# A minibinder on the surface of glutathione S-transferase omega

The surface that this binder covers on glutathione S-transferase omega has two parts. One is a helical face, where nonpolar side chains lie among charged ones and meet the binder's helices. The other is a set of β-strands, whose backbone pairs with a strand near the C-terminus of the 94-residue minibinder.

Target sequence: MRFCPYAQRTRLFLAAKGIEHETINIHLKQKPKWFLLEKNPVGKVPVLEKDGEMVFESLVCNEYLDHAYPEHCLTPRDPVEKMRQTMLLSVFDQMVMSHYYSYLRASQTGDYSALSKKFGFGLQHLEKALTEPFFGGNQPGALDYNLWPWFERFSTIPNRSEELSERRVPRLAAWMERMLEQPAVKACYMPYELYSQFVTSFAAGDPDYDAGLG

Starting binder sequence: SELDLSDPEDLAAAFLRVQDPSNPRRQAALNFALLLQFPDDQLEAMREALAERGERPAVERLRRFREAYREFRALVEKARAGGGGAPLRLYDVP

Backbone model:
Amino acid sequence: MRFCPYAQRTRLFLAAKGIEHETINIHLKQKPKWFLLEKNPVGKVPVLEKDGEMVFESLVCNEYLDHAYPEHCLTPRDPVEKMRQTMLLSVFDQMVMSHYYSYLRASQTGDYSALSKKFGFGLQHLEKALTEPFFGGNQPGALDYNLWPWFERFSTIPNRSEELSERRVPRLAAWMERMLEQPAVKACYMPYELYSQFVTSFAAGDPDYDAGLG
Amino acid sequence: SELDLSDPEDLAAAFLRVQDPSNPRRQAALNFALLLQFPDDQLEAMREALAERGERPAVERLRRFREAYREFRALVEKARAGGGGAPLRLYDVP
């Protein structure tokens, strides 16, 4: 999927770590049989390949990148800090990301009355945990890049919910501005115009996952 | 803090807290990230703690992680050895 935030996680890690790679683009609506048979029978991206071996699932891909290419390690070396960050990622998954499509629908009109209160509670939990400029400290780390694809979308989709306002989440709001300035984020940035095309097609019940191809 | 992750009971409790059966794929990836840096003796102590609690599904998920971890380590070792000279490839949608 062109707008897939999971694949963006891995693109961000590759950019932030400065890892040279070849990108093979897959057309999601017309997946080649060789991709399904040879690379990932589930048919999802991202997939990393090295020396005939495949790694899939965005978080597993990102762990692989940190271990196989240890320069500029993004994952905390301290196991306790790694556990804390993984628990925060679990909160994000269960409370914020799980409501992403509900958020996207509500953003069409700006009426968030049907959005679960868990969305705001999850944001408050992340807000409380953000005590430095980035979740990774003075520089972005693994948690920052694993969260960013969704927060990039929140930053660019119009009619932003009050739950994401500077008043409700001042630390996260400032963090979003700092993340937009990061070279890896800029390199992987999806223009609003392409999001607008996707958001419009999603609201019509037939998302155009290939918007911007051509 | 109330959790000491060097304590097998606290590690077992933390592992149980993040389990969400409603999304098995995301849960498997989170378990992988969670457990990856713990040495095998700590994982075995955690397995014993889970077994004593009667947490059979968590014991099975830990077993599956330990199998996947062996495969993951082999992939990492192959990549760090610089094998083959083939470029790293990302399969993606633009």
């Amino acid at each position: 999927m062109r707008f897939c935030p999971y694949a963006q996680r891995t693109r961000l890690f590759l950019a932030a770590k400065g890892i040279e790679h070849e990108t093979i683009n897959i057309h999601l609506k017309q997946k080649p049989k060789w991709f399904l048979l040879e690379k990932n029978p589930v048919g999802k991206v991202p997939v990393l390949e090295k020396d005939g071996e495949m790694v899939f699932e965005s978080l597993v891909c990102n762990e692989y990148l940190d271990h196989a290419y240890p320069e500029h390690c993004l994952t905390p070396r301290d196991p306790v800090e790694k556990m804390r960050q993984t628990m925060l990622l679990s909160v994000f998954d269960q409370m914020v990301m799980s409501h992403y499509y509900s958020y996207l629908r509500a953003s069409q009109t700006g009426d968030y009355s049907a959005l679960s209160k868990k969305f705001g509670f999850g944001l408050q939990h992340l807000e409380k945990a953000l005590t430095e400029p980035f979740f990774g400290g003075n520089q972005p780390g693994a948690l920052d890049y694993n969260l960013w694809p969704w927060f990039e979308r929140f930053s660019t989709i119009p009619n932003r919910s009050e739950e994401l306002s500077e008043r409700r989440v001042p630390r996260l709001a400032a963090w979003m501005e700092r993340m937009l300035e990061q070279p890896a984020v800029k390199a992987c940035y999806m223009p609003y115009e392409l999001y607008s095309q996707f958001v419009t097609s999603f609201a019509a019940g037939d998302p155009d996952y290939d918007a911007g191809l051509g | 803090s109330e959790l000491d992750l060097s304590d097998p009971e606290d590690l077992a409790a933390a592992f149980l807290r993040v389990q969400d059966p409603s999304n098995p794929r995301r849960q498997a990836a989170l378990n992988f990230a969670l457990l990856l840096q713990f040495p095998d003796d700590q994982l075995e102590a955690m397995r014993e703690a889970l077994a004593e609690r009667g947490e059979r599904p968590a014991v099975e998920r830990l077993r599956r992680f330990r199998e996947a971890y062996r495969e993951f380590r082999a992939l990492v070792e192959k990549a760090r050895a610089g094998g083959g000279g083939a470029p790293l490839r990302l399969y993606d949608v633009p």

All structures and binding effects described here are computed, and none is measured. Each round makes one or more changes to the template, meaning the best binder design so far, and compares the variant with it.

## The binder's strand and second helix

In round 1, the predicted verdict on L90F is essentially unchanged binding. In the binder's strand, L90 touches target L14 and L48 and forms backbone hydrogen bonds with target E22 and I24. Phenylalanine keeps these and also reaches target T10, R11, H21 and P46. The wider contact brings no evident advantage, and the starting design remains the template.

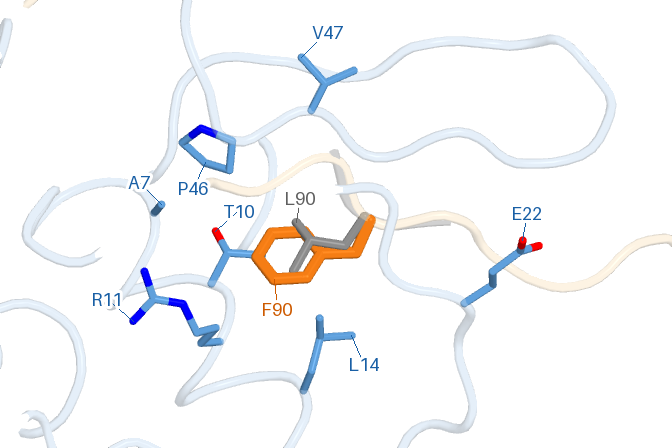
L90F is shown with the old side chain in gray, the new one in orange and target residues, including T10, R11 and L14, in blue. Throughout, dashed lines are the polar contacts of just the one model drawn; some don't hold up in repeat predictions, and the text doesn't count them.

The L34V variant of round 2 is predicted to bind the target worse than the template. Both side chains rest against target M83 and T86 from the binder's second helix, so the contacts alone do not explain the loss. Valine is shorter and branches next to the backbone, and may fit this helical site less well.

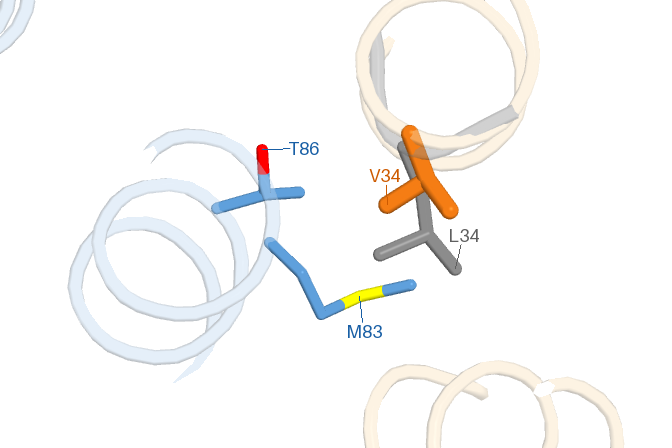
L34V is shown beside target M83 and T86.

Round 3 tests R89I: computed binding holds about steady, and the template stays. In the binder's strand, R89 forms salt bridges with target E22 and E49. Isoleucine gives these up, lies against target I24 and E49, and retains the backbone hydrogen bond to E49. Nonpolar contact may compensate for the lost charge pairing.

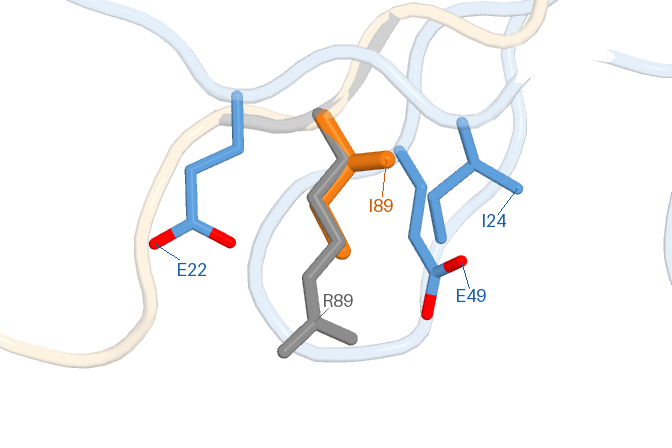
R89I is shown with target E22, I24 and E49.

L36R, in round 4, is expected to be highly detrimental to binding. In the second helix, binder L36 lies against target E63 and H67. Arginine might seem a natural partner for the glutamate, but the variant cannot be placed reliably on the target, so there are no new contacts to interpret.

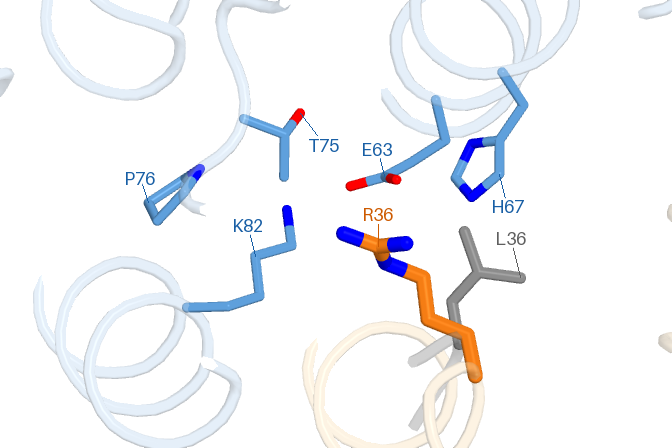
L36R is shown with target E63, H67 and K82.

The computed binding verdict on P94H in round 5 is an improvement, and this variant becomes the template. The binder's terminal proline touches target N25. Histidine keeps that contact and adds a backbone hydrogen bond with target I26, although binder V93 loses touch with target M1. Proline has no backbone amide hydrogen, so its replacement plausibly extends the strand pairing; the benefit may owe little to the histidine ring.

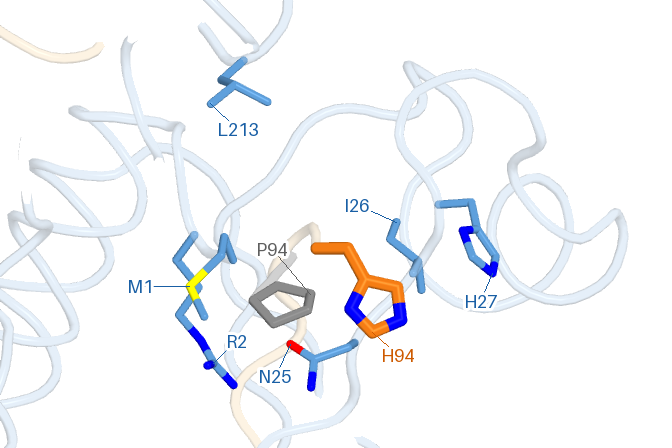
P94H is shown with target N25, I26 and H27.

Incorporating V18K+D92Y in round 6 is predicted to reduce affinity sharply. In the first helix, binder V18 touches target M87 and S90, whereas lysine retains only M87. In the strand, tyrosine preserves the backbone pairing of binder D92 and contacts target R2, A7, R11 and T23, but forfeits the salt bridges to R2 and R11. Losing an acid beside these arginines is a plausible cost, though the two changes cannot be separated.

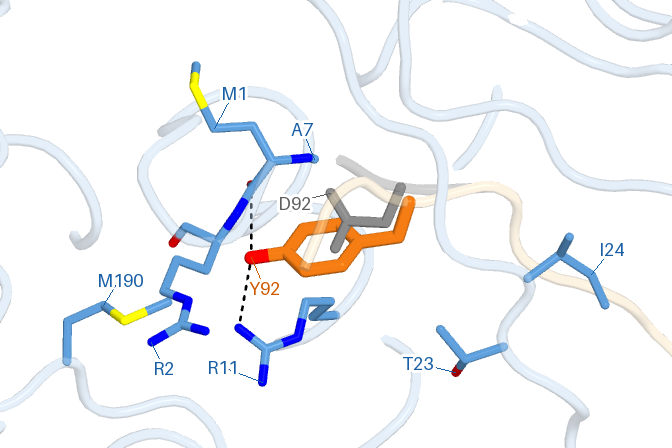
D92Y is shown with target R2, A7, R11 and T23.

Round 7 returns to L90F, now on the template carrying P94H, and the predicted verdict is reduced binding. Binder L90 here touches target R11, L14 and L48, and the ring again adds target T10, H21 and P46. The contacts do not explain the difference from round 1, but in neither background does the extra bulk help.

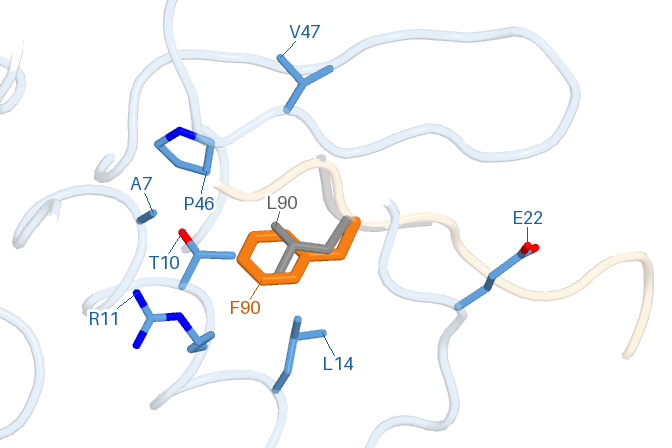
L90F is shown among target T10, R11, L14 and P46.

## The helical face and its neighbouring strands

The R25L variant of round 8 is modelled as a worse binder than the template. In the second helix, binder R25 reaches target V42 and the terminal G214. Leucine loses both and only grazes target E57, suggesting that a long, polar side chain better suits these target loops.

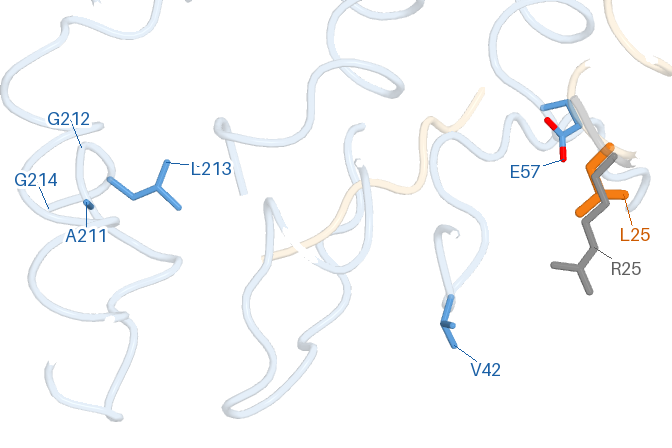
R25L is shown with target V42, E57 and G214.

Round 9 tests L34N+F72I: predicted binding deteriorates greatly. Binder N34 still meets target M83 and T86, but offers a polar amide in place of a hydrocarbon. In the fourth helix, binder F72 lies against target E63, Y64 and H67, whereas isoleucine finds no lasting contact. Either change could account for the loss, which a new hydrogen bond from binder Q37 to target K82 does not offset.

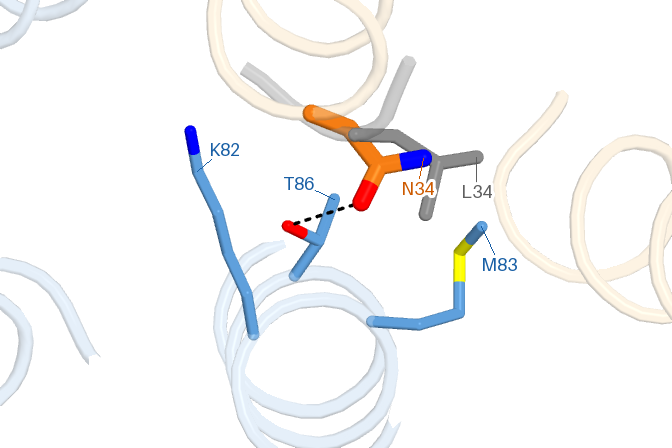
L34N is shown with target K82, M83 and T86.

F72T, made alone in round 10, is expected to be detrimental to binding. Threonine does not maintain the ring's contacts with target E63, Y64 and H67. Binder L75 and V76 pick up target Y64, but other contacts lapse, including that of binder L30 with target L59. The aromatic ring appears to span a distance that a small side chain cannot.

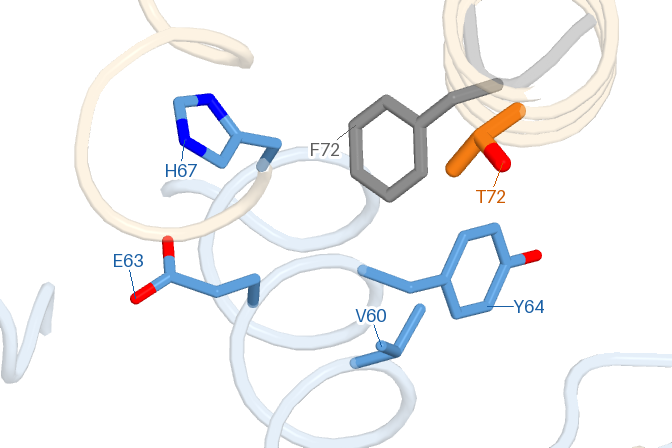
F72T is shown with target V60, E63, Y64 and H67.

For F32Y in round 11, the computed verdict is much worse binding. Either ring touches target V60 from the second helix, but in the variant binder F72 loses contact with target H67. Tyrosine differs only by a hydroxyl, which may be costly to bury or may disturb the neighbouring side chains.

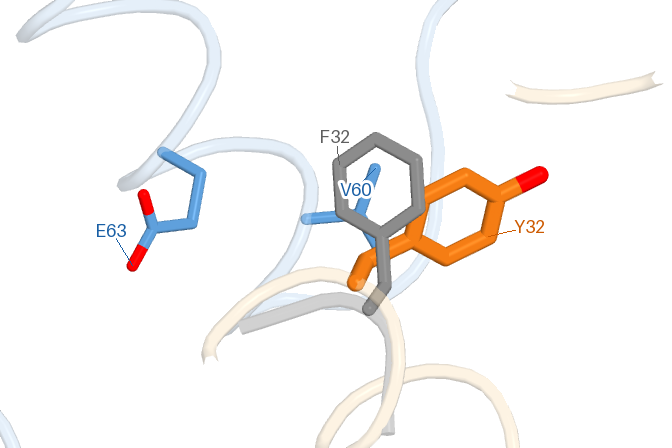
F32Y is shown beside target V60 and E63.

Incorporating V76Y+L90V in round 12 is predicted to lower affinity greatly. In the fourth helix, binder V76 touches target H67; tyrosine also reaches target Y64 and A68, while binder F72 loses H67. In the strand, binder V90 keeps the backbone pairing and its contacts with target L14 and L48, but trades target R11 for H21. Crowding by tyrosine and underfilling by valine are both possible, and neither is isolated.

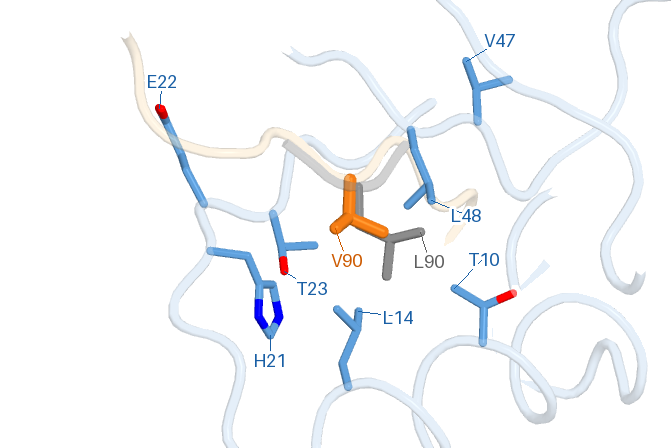
L90V is shown with target L14, H21 and L48.

In round 13, the predicted verdict on A29M+A79M is greatly reduced binding. Binder A29 touches target L59, and methionine adds target E57. Binder A79, in the fourth helix, only brushes target Y64 and A68, whereas methionine meets target E49, K50, E53, V55 and Y64. Meanwhile, binder D20, R26 and L30 lose target Q94, M97 and L59, respectively. One or both longer side chains may push the binder out of its seat.

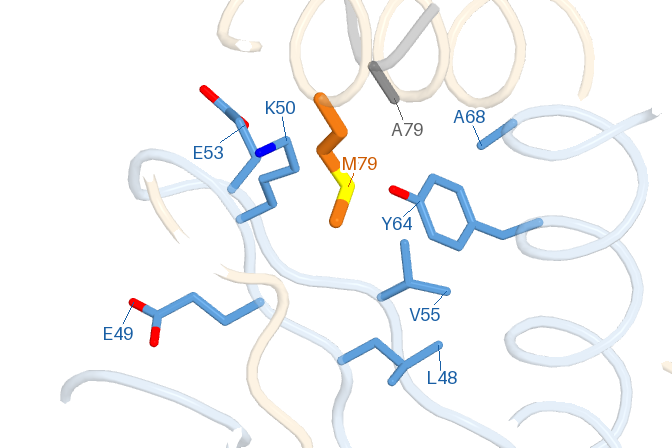
A79M is shown with target E49, K50, E53, V55 and Y64.

The L34V variant, revisited in round 14 with P94H present, is predicted to be a far worse binder than the template. Valine again touches target M83 and T86, as leucine does, leaving the size of the loss unexplained. The same direction in both backgrounds suggests a preference for leucine's reach or shape.

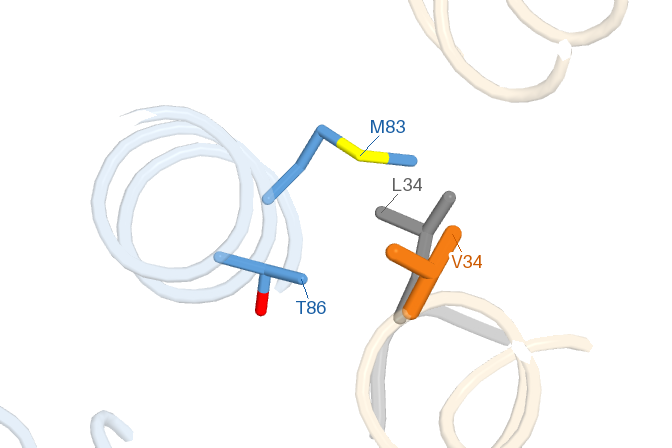
L34V is shown against target M83 and T86.

## The surface around target E63 and the binder's periphery

Round 15 tests A33V: computed binding improves, and the variant becomes the template. In the second helix, binder A33 touches target E63, and its backbone forms a hydrogen bond with target K82. Valine keeps both and reaches target L59, while binder V76 and Y91 gain contact with target Y64 and I26, respectively. A modest enlargement seems to fill spare room. Valine is thus tolerated in this helix, which suggests that its cost at binder position 34 is local.

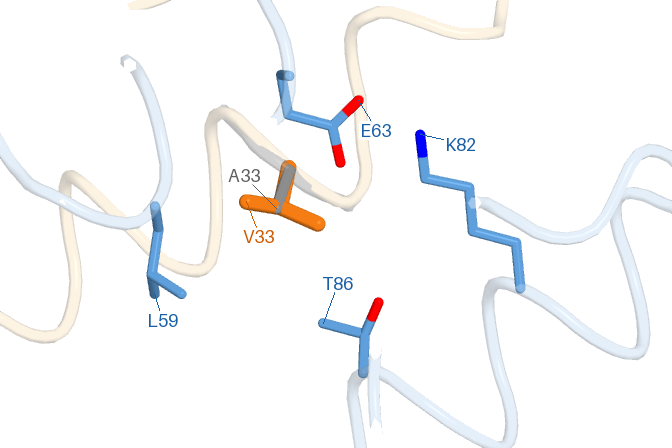
A33V is shown with target L59, E63, K82 and T86.

L36V+A51R, in round 16, is expected to benefit binding, and both changes enter the template. Binder V36 retains leucine's contacts with target E63 and H67, while binder position 51, in the third helix, has no persistent target contact before or after. Binder F32, F38 and H94 gain target E63, P79 and H27, respectively, although binder L5 loses target M83 and binder D92 its salt bridge to target R2. The smaller valine may let the helix settle differently, but an indirect effect of the arginine cannot be excluded.

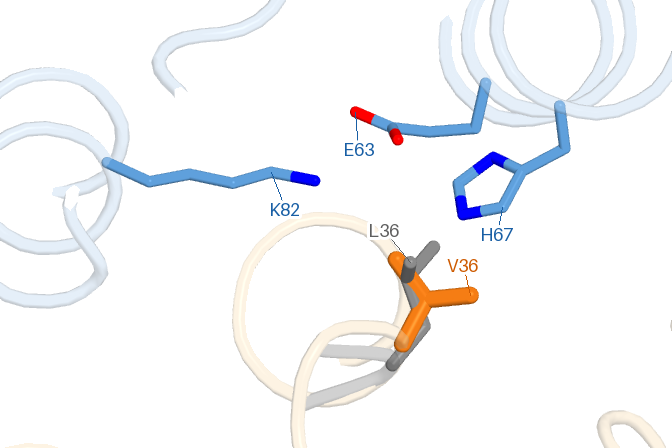
L36V is shown with target E63, H67 and K82.

For S1G in round 17, the computed verdict is roughly steady binding, and the change is not retained. Neither serine nor glycine at the binder's N-terminus stays in contact with the target, consistent with a position outside the interface.

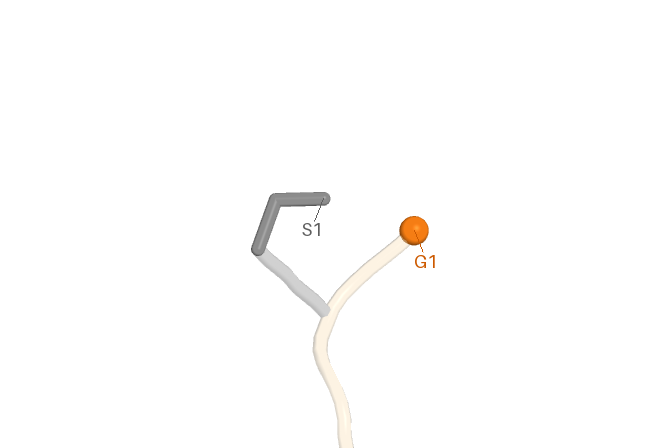
S1G is shown with the old binder laid onto the new pose and no target residue close enough to be drawn.

Incorporating F72K in round 18 is predicted to reduce affinity severely. Lysine abandons the ring's site on target E63, Y64 and H67 and merely skims target F56, E57 and V60. Binder V36 and Q37 lose target H67 and K82, respectively, and binder R80 loses its hydrogen bond to the backbone of target H67. A flexible cation appears a poor substitute for the ring, even near a glutamate.

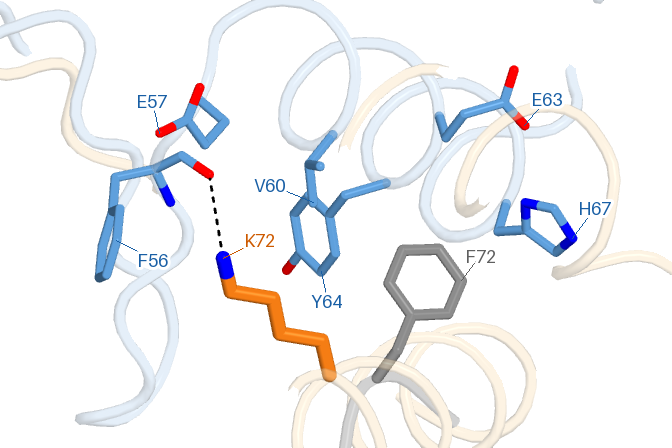
F72K is shown with target F56, E57, V60, E63, Y64 and H67.

## The interface as a whole

The best design is that of round 16, carrying A33V+L36V+A51R+P94H. It is predicted to bind far better than the starting design, and its interface is modelled with confidence.

Final binder sequence: SELDLSDPEDLAAAFLRVQDPSNPRRQAALNFVLLVQFPDDQLEAMREALRERGERPAVERLRRFREAYREFRALVEKARAGGGGAPLRLYDVH

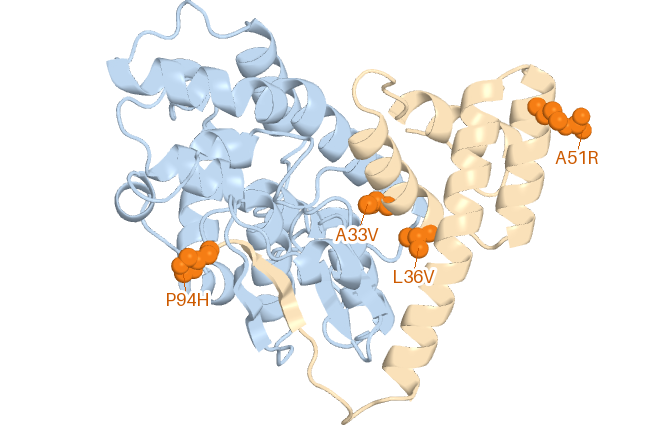
The whole final complex is shown with the target in pale blue, the binder in pale orange and the side chains that differ from the start as orange spheres.

Along the target's strands, the predictions favor backbone pairing from binder positions 88 to 94, ending in histidine rather than proline. Leucine suits binder position 90, against target L14 and L48, while position 89 accepts arginine or isoleucine. Binder Y91 makes broad contact around target W34 and F35, though it is never varied. An acid at binder position 92, facing target R11, seems worth keeping, on the evidence of a paired change only.

On the helical face, the predictions favor closely sized nonpolar side chains in the binder: phenylalanine at 72 against target E63, Y64 and H67, phenylalanine at 32 against target V60, valine at 33 toward target L59, and leucine at 34 against target M83. Valine serves at binder position 36, at least alongside A51R, and arginine is preferred to leucine at 25. They disfavor arginine at 36, lysine or threonine at 72, a ring hydroxyl at 32, valine at 34, and methionines at 29 and 79 together. On this surface, neither a nearby opposite charge nor a wider set of contacts is enough to improve predicted binding.